# Shaping a minibinder against a DUF6917 domain-containing protein

The target, a bacterial DUF6917 domain-containing protein: MIQTVKRTVKRKVDGAFVALLFHKQQERGMRLIEFETRCVQAGEIHEIVTTTHHEAEKGDRIDRVGFLGFAEMKCGGVIGRGDAVMIQNQVIGHVLGFDDCHFPNHYNILISTQETMMADDLELEVEMLISFGAGN

The starting minibinder, 76 residues long: MIAAIFNVKQRLPASVDREALRALLDKIEENPSDEAADLLRKLRGYISVAARNPDVEAQFSPRIQRALERLRRLAQ

In silico complex, binder last:
Amino acid sequence: MIQTVKRTVKRKVDGAFVALLFHKQQERGMRLIEFETRCVQAGEIHEIVTTTHHEAEKGDRIDRVGFLGFAEMKCGGVIGRGDAVMIQNQVIGHVLGFDDCHFPNHYNILISTQETMMADDLELEVEMLISFGAGN
Amino acid sequence: MIAAIFNVKQRLPASVDREALRALLDKIEENPSDEAADLLRKLRGYISVAARNPDVEAQFSPRIQRALERLRRLAQ
């Protein structure tokens, strides 16, 4: 069986960090929501969370996490499972899904990464850019 | 109309005085503008996150205060 890998082209969604977080947890107990995509609008603020979970499905428990901070969206668009997440021109991981345990005006964007990371691990600074889009 | 964007304020961070905010919103409603509406949407976002996430409240305080100052200037 031969499968052709096709890169999905979609509009890139950009954001900037407005607050940073400096902690990790091993037994957080997050749960992936059933939706694999979320529409965002400019000005929305969403929490950015890394996890070493890679193949979680809706309803799965997500325990191993590192918190990067809060990003304000610079444009509107769709963020979805599998999107490459870039900071400083480096792909840090791919969107795993979402957790909406917070207020309706923001939610957690979960990024599957090789290591849990907090803001210091990427030397993040406020106003540093983050993007979500197709790619590696 | 502008005040409706911000009419649900169940939680405020410690750095925001509820009565001062209400007075400012009343003044802006007397002379509404697109710029004021945009600032109020941003302010609501910052306040909502700060109020629910005490660990980052201090990081949002400068943004909240700058938005409030700009709104005060628009209300003059």

The site lies across the target's strands and neighboring loops. Target Val18, Ala19, Ile45 and Phe70 offer a nonpolar surface, accompanied by the acidic Glu72 and Glu127 and a loop carrying Phe103, Asn105 and His106. The binder meets this site mainly through helices 2 and 3.

All structures and effects described here are computed, with no experimental confirmation. Each variant is built from, and compared with, the best design so far, called the reference.

## The nonpolar surface and target Glu72

When F60L is modeled in helix 3, the complex is greatly stabilized. Both phenylalanine and leucine rest against target Val18 and Ala19, so the contacts alone do not explain the gain. The smaller leucine may let the helix sit more comfortably on the strand. This variant becomes the reference.

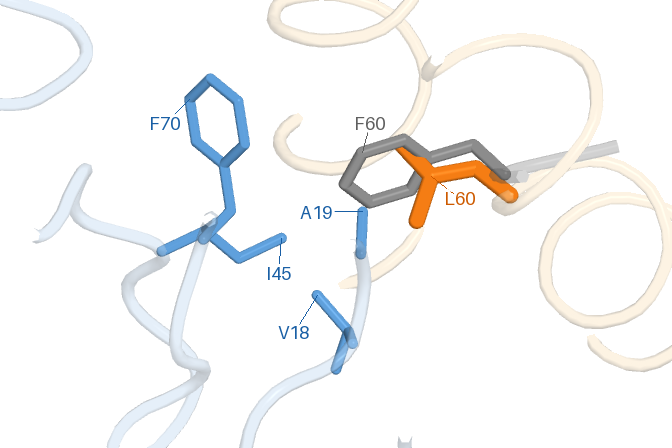
F60L beside target Val18, Ala19, Ile45 and Phe70, with the old side chain in gray, the new one in orange and target residues in blue. The close-ups each come from a single predicted structure, whose polar contacts are dashed; the text goes by what most predictions agree on, which may be fewer bonds.

It would seem that Y46M, in helix 2, leaves predicted affinity lower. Methionine still touches target Ile45 but lacks tyrosine's hydrogen bond to target Glu72, and binder Val56 loses contact with target Ala19. The missing ring and hydroxyl probably account for the drop, and Tyr46 stays.

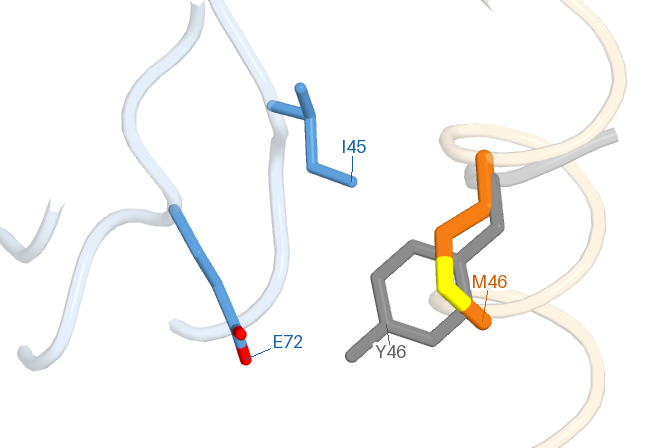
Y46M with target Ile45 and Glu72.

## Along helix 3

Predicted binding after E69R remains comparable. Neither side chain makes lasting contact with the target, which probably explains why even a charge reversal matters so little. The reference keeps Glu69.

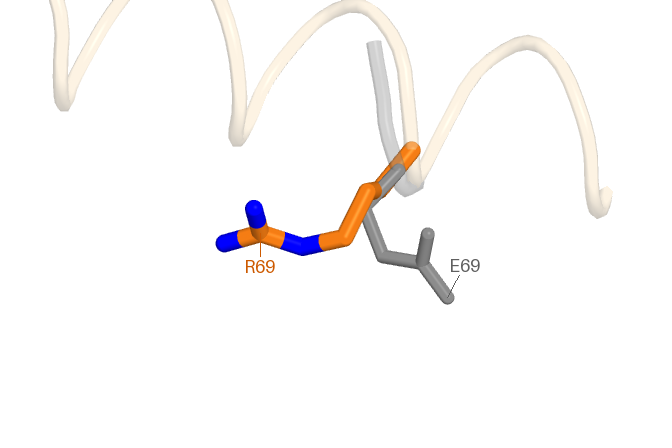
E69R, with no target residue near enough to draw.

If the binder carries R63F, it is expected to bind more strongly. Arginine touches target Val18 and forms a salt bridge with Glu127, whereas phenylalanine lies against both and also reaches target Val126. Covering these valines with a ring appears to be worth more than the charge pair. R63F joins F60L in the reference.

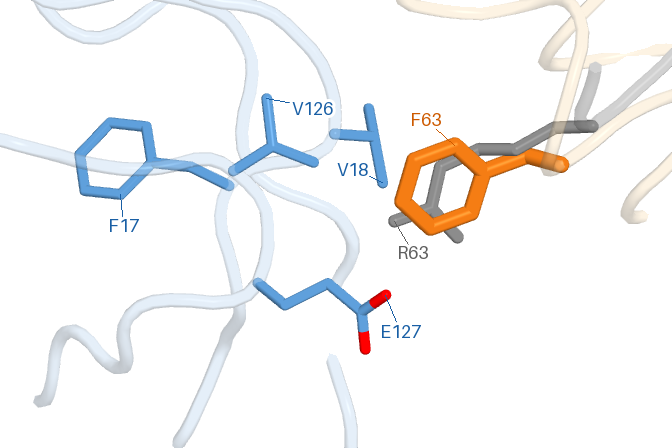
R63F with target Phe17, Val18, Val126 and Glu127.

When F63K is modeled, the complex is strongly destabilized. Lysine keeps the contact with target Val18 and restores a salt bridge to Glu127, but gives up Val126. As with arginine, a positive charge seems a poor substitute for broad nonpolar contact. The binder retains Phe63.

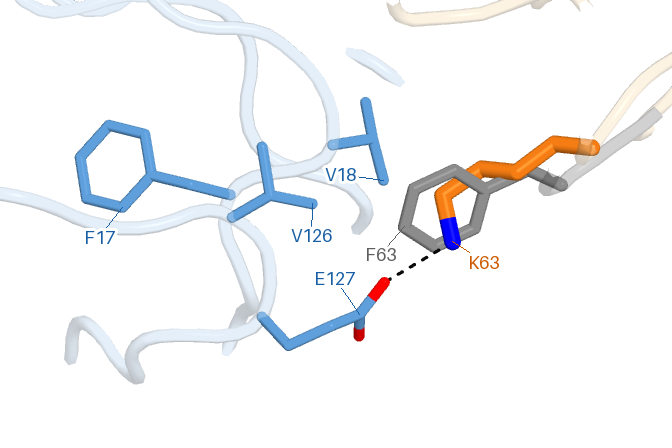
F63K with target Phe17, Val18, Val126 and Glu127.

The combination Q59V/F63Q/R66Q would seem to leave predicted affinity far lower. In the reference, binder Gln59 hydrogen-bonds to the backbone of target Leu20, binder Phe63 covers the two target valines, and binder Arg66 pairs with target Glu127. The variant removes the groups behind all these interactions and cannot be placed reliably on the target. No single mutation can be blamed, and none is kept.

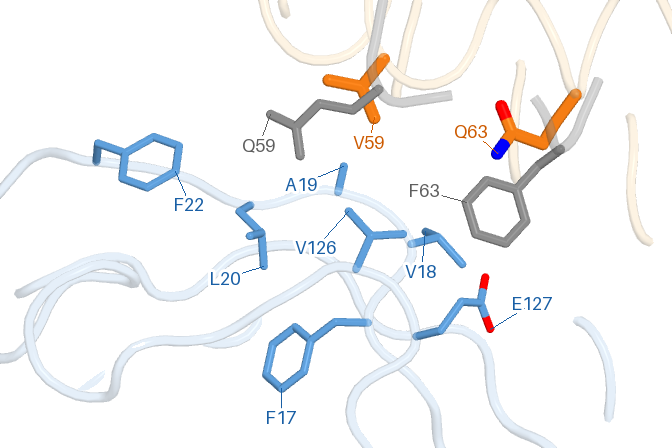
Q59V and F63Q near target Val18, Ala19, Leu20, Val126 and Glu127.

Modeled binding after Q59N deteriorates sharply, and the binder's placement becomes uncertain. Glutamine lies along target Ala19 and Leu20 while bonding to the Leu20 backbone. Asparagine offers the same amide on a chain one carbon shorter, so reach is a likely problem. Gln59 stays.

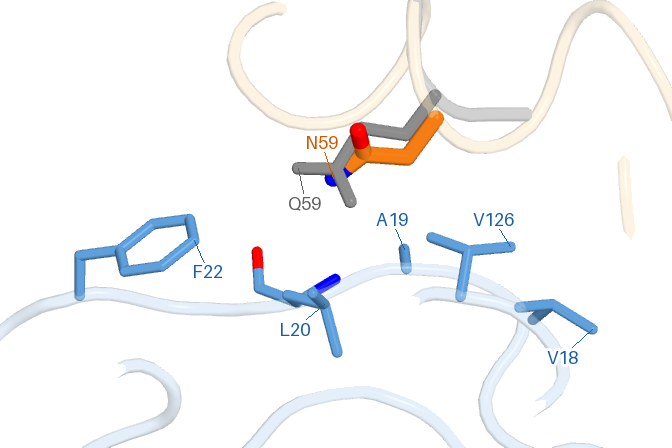
Q59N laid onto the reference pose, near target Val18, Ala19, Leu20 and Phe22.

## Where helices 2 and 3 meet the strands

With L40A/G45N/D55E, the binder is predicted to bind more strongly. In helix 2, Gly45 only grazes target Ile45, while Asn45 rests against it and hydrogen-bonds to target Asn105 and the backbone of target Gly43. Binder position 40 has no persistent target contact before or after, and the new Glu55 in helix 3 just brushes target Leu21.

Elsewhere, binder Arg52 gains contact with target Phe103, and binder Lys42 loses its salt bridge to target Glu72. G45N is a plausible source of the gain, but no variant isolates it. All three mutations enter the reference.

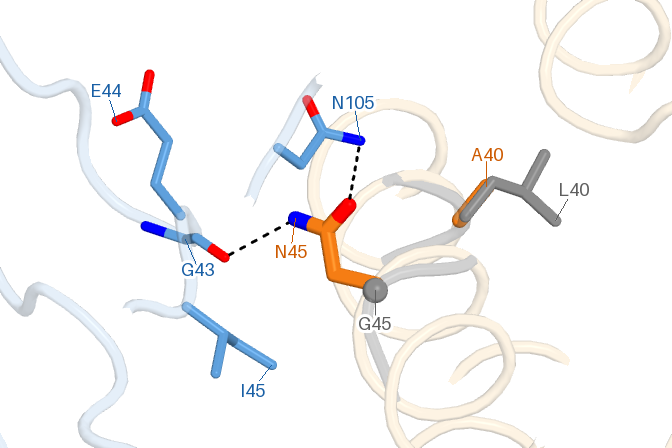
G45N and L40A, with target Gly43, Glu44, Ile45 and Asn105.

When K42R/Q59F/F63G is modeled, the complex is severely destabilized, with no dependable binding arrangement. K42R preserves the charge of a residue that touches target Gly43. The other mutations remove the amide that bonds to target Leu20 and the ring that covers target Val18 and Val126. These look like the costlier changes, though their shares cannot be separated. The reference stands.

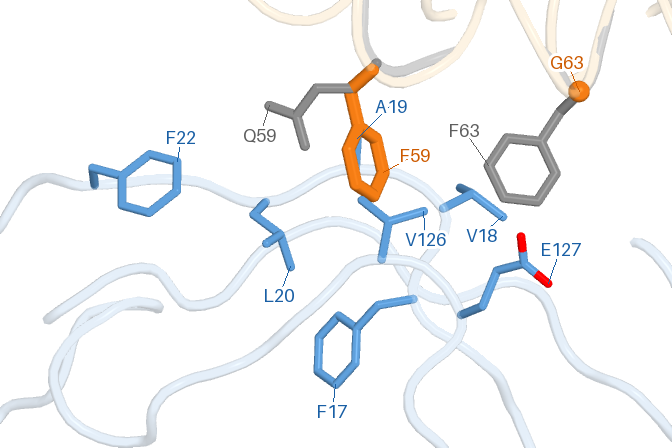
Q59F and F63G laid onto the reference pose, near target Val18, Leu20, Val126 and Glu127.

It appears that A20R/Y46R/N53I leaves computed affinity much lower. Binder position 20, in helix 1, makes no stable target contact, and loop position 53 touches target Phe70 with either side chain. Binder Arg46 forms a salt bridge with target Glu72 but lacks tyrosine's contact with Ile45. Binder Phe63 also slips off both target valines, and binder Arg52 leaves target Phe103, suggesting a wider disturbance. The mutations are dropped.

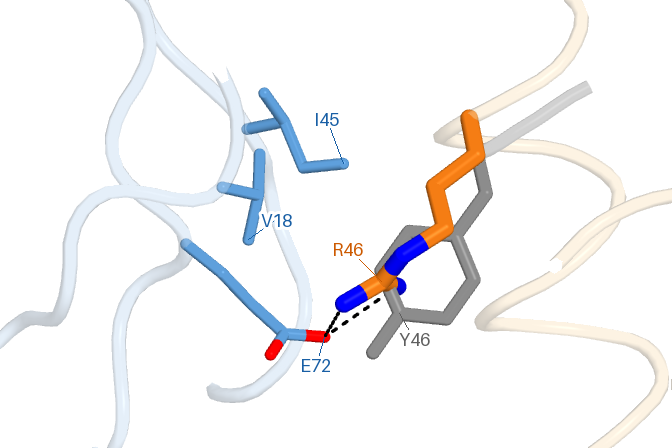
Y46R from the combined variant, with target Val18, Ile45 and Glu72.

Predicted binding after Y46R alone deteriorates steeply, so this mutation is harmful even without the other two. Here arginine both touches target Ile45 and pairs with Glu72. Tyrosine lies against both residues and hydrogen-bonds to Glu72, and its rigid, flat ring may supply a fit that a flexible charged chain cannot. The reference keeps Tyr46.

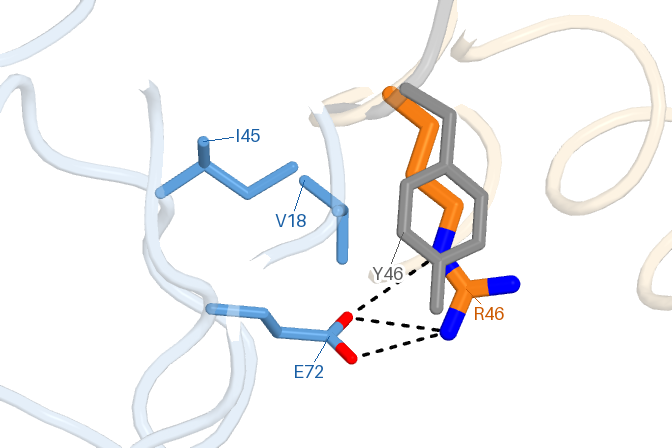
Y46R alone, with target Val18, Ile45 and Glu72.

If the binder carries A4P/R44Y/L60F, it is expected to bind less strongly. Its loop position 4 has no lasting target contact, and position 44 in helix 2 only skims target Asn105 either way. Binder Phe60 adds target Phe70 to its contacts with Val18 and Ala19, and binder Val56 gains target Leu21. However, binder Gln59 no longer packs against target Leu20, nor binder Arg52 against target Phe103. The result agrees with the earlier preference for leucine, although the other mutations may contribute. None is carried forward.

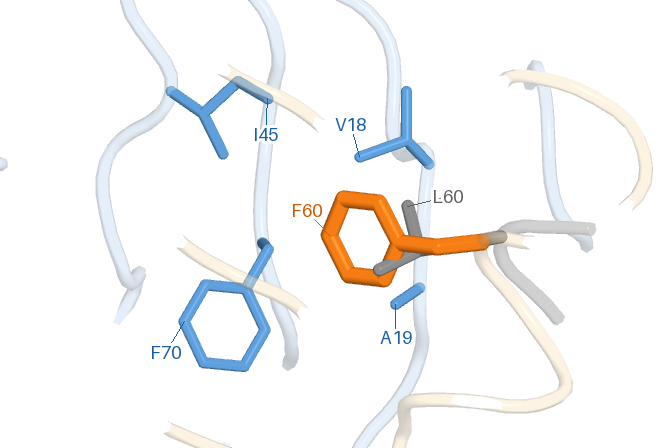
L60F with target Val18, Ala19, Ile45 and Phe70.

## Around target Leu20 and Glu72

When Q59I is modeled, the complex is greatly destabilized and the binder has no reliable placement. Isoleucine's branched, nonpolar side chain cannot hydrogen-bond to the backbone of target Leu20. Together with Q59N, this suggests that the position needs both an amide and enough length to deliver it. Gln59 is retained.

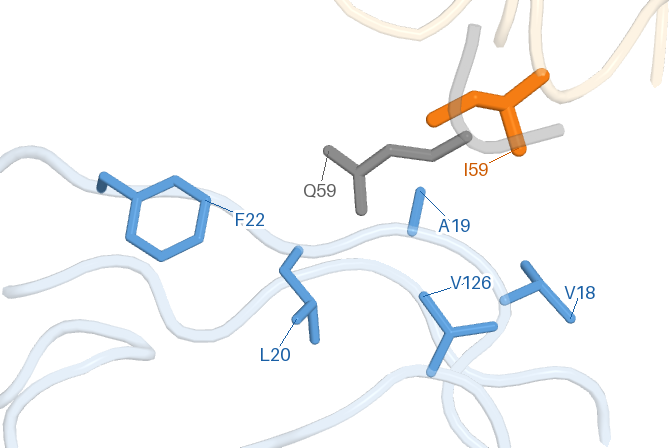
Q59I near target Val18, Ala19, Leu20 and Phe22.

It would seem that Y46N leaves predicted affinity far lower. The binder adopts a different pose, in which Asn46 bonds to the backbone of target Leu20 instead of meeting Ile45 and Glu72. Asparagine is probably too short to do tyrosine's job, and its new bond belongs to a less favorable arrangement. The reference is unchanged.

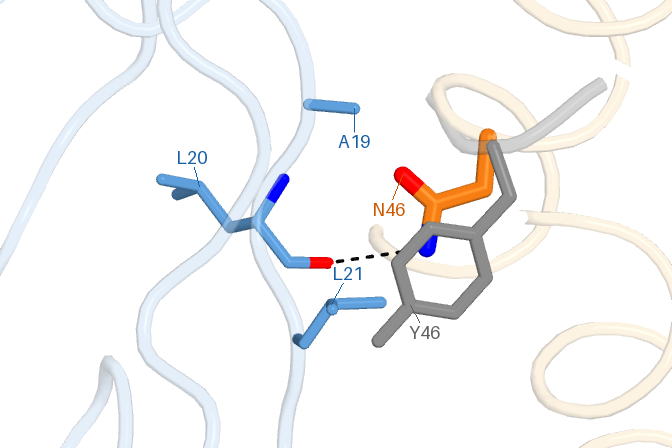
Y46N, with the old binder laid onto the new pose beside target Ala19, Leu20 and Leu21.

Computed binding after Y46K deteriorates greatly. Lysine touches target Ile45 and forms a salt bridge with Glu72, and binder Val56 picks up target Leu21. Meanwhile, binder Asn45 loses its bond to target Gly43, and binder Arg52 loses target Phe103. Again, a complementary charge does not seem to replace the ring and hydroxyl, and Tyr46 stays.

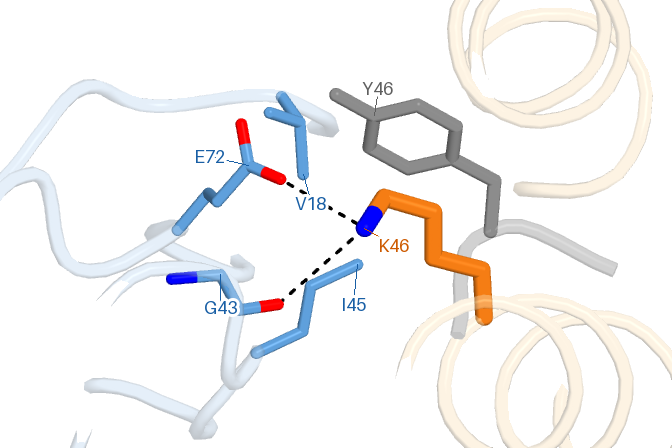
Y46K with target Val18, Gly43, Ile45 and Glu72.

## Around target Val126 and Phe70

With K42S/V49I/F63M, the binder is predicted to bind far less strongly. In helix 2, Ser42 trades lysine's contact with target Gly43 for a hydrogen bond to Glu72, and Ile49 adds target His106 to valine's contacts with Ile45 and Phe70. Binder Met63 keeps target Val18 but loses Val126 and Glu127. Losing the ring may outweigh the additions, though the mutations are not tested separately. All three are set aside.

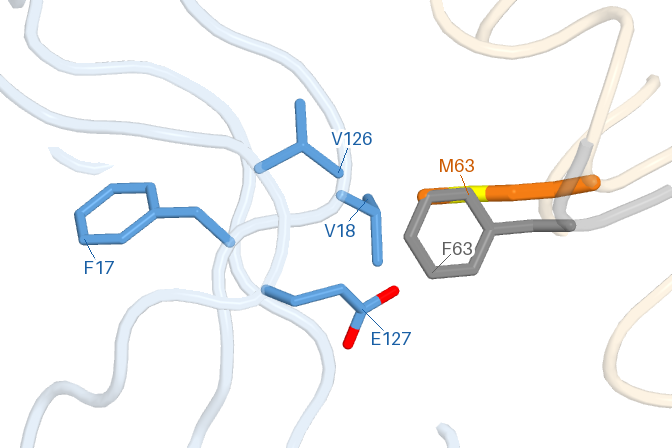
F63M with target Phe17, Val18, Val126 and Glu127.

When N53L/E55L/F63D is modeled, the complex is strongly destabilized, leaving no trustworthy view of the new contacts. The leucines replace polar binder residues beside target Phe70 and Leu21. In the reference pose, binder Asp63 would put a negative charge near the target valines and Glu127. That mismatch is a plausible cause, but the leucines may also matter. The reference is retained.

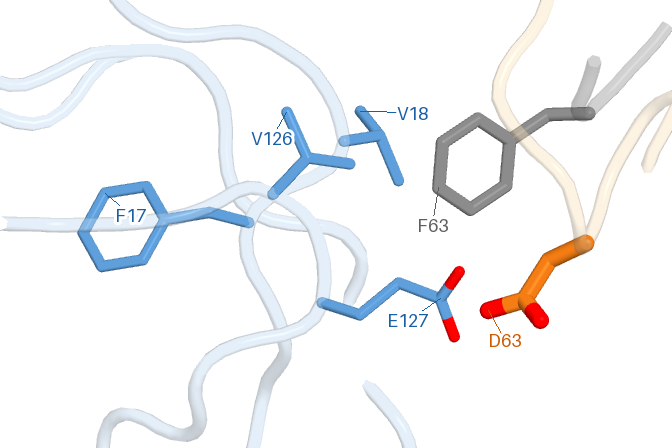
F63D laid onto the reference pose, with target Phe17, Val18, Val126 and Glu127.

## The whole interface

The best design overall carries L40A/G45N/D55E/F60L/R63F. Its interface is modeled with confidence, and it is predicted to bind far more strongly than the starting design.

Its sequence: MIAAIFNVKQRLPASVDREALRALLDKIEENPSDEAADLARKLRNYISVAARNPEVEAQLSPFIQRALERLRRLAQ

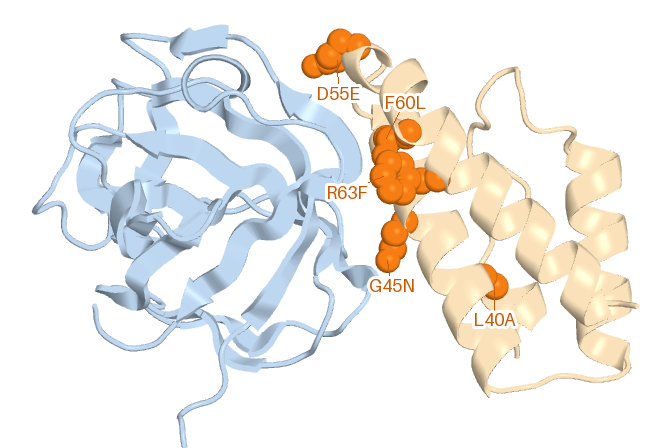
The final complex, with the target in pale blue, the binder in pale orange and side chains that differ from the start as orange spheres.

On binder helix 3, the predictions favor glutamine at 59 to reach the backbone of target Leu20, leucine over phenylalanine at 60 against target Val18 and Ala19, and phenylalanine at 63 across target Val18, Val126 and Glu127. Binder Arg66 supplies a salt bridge to that glutamate, while position 69 tolerates either charge.

On helix 2, they favor tyrosine at 46, which combines packing against target Ile45 with a hydrogen bond to Glu72. Asparagine at 45 bonds to target Gly43 and Asn105, though its predicted benefit is seen only alongside L40A/D55E. Binder Val49, Asn53 and Val56 gather around target Phe70, and binder Arg52 meets target Phe103 and His106, but none of these positions is tested alone.

The predictions argue against shortening binder Gln59 or making it nonpolar, and against replacing binder Tyr46 or Phe63 with small, flexible or charged side chains, even when the replacement offers a salt bridge.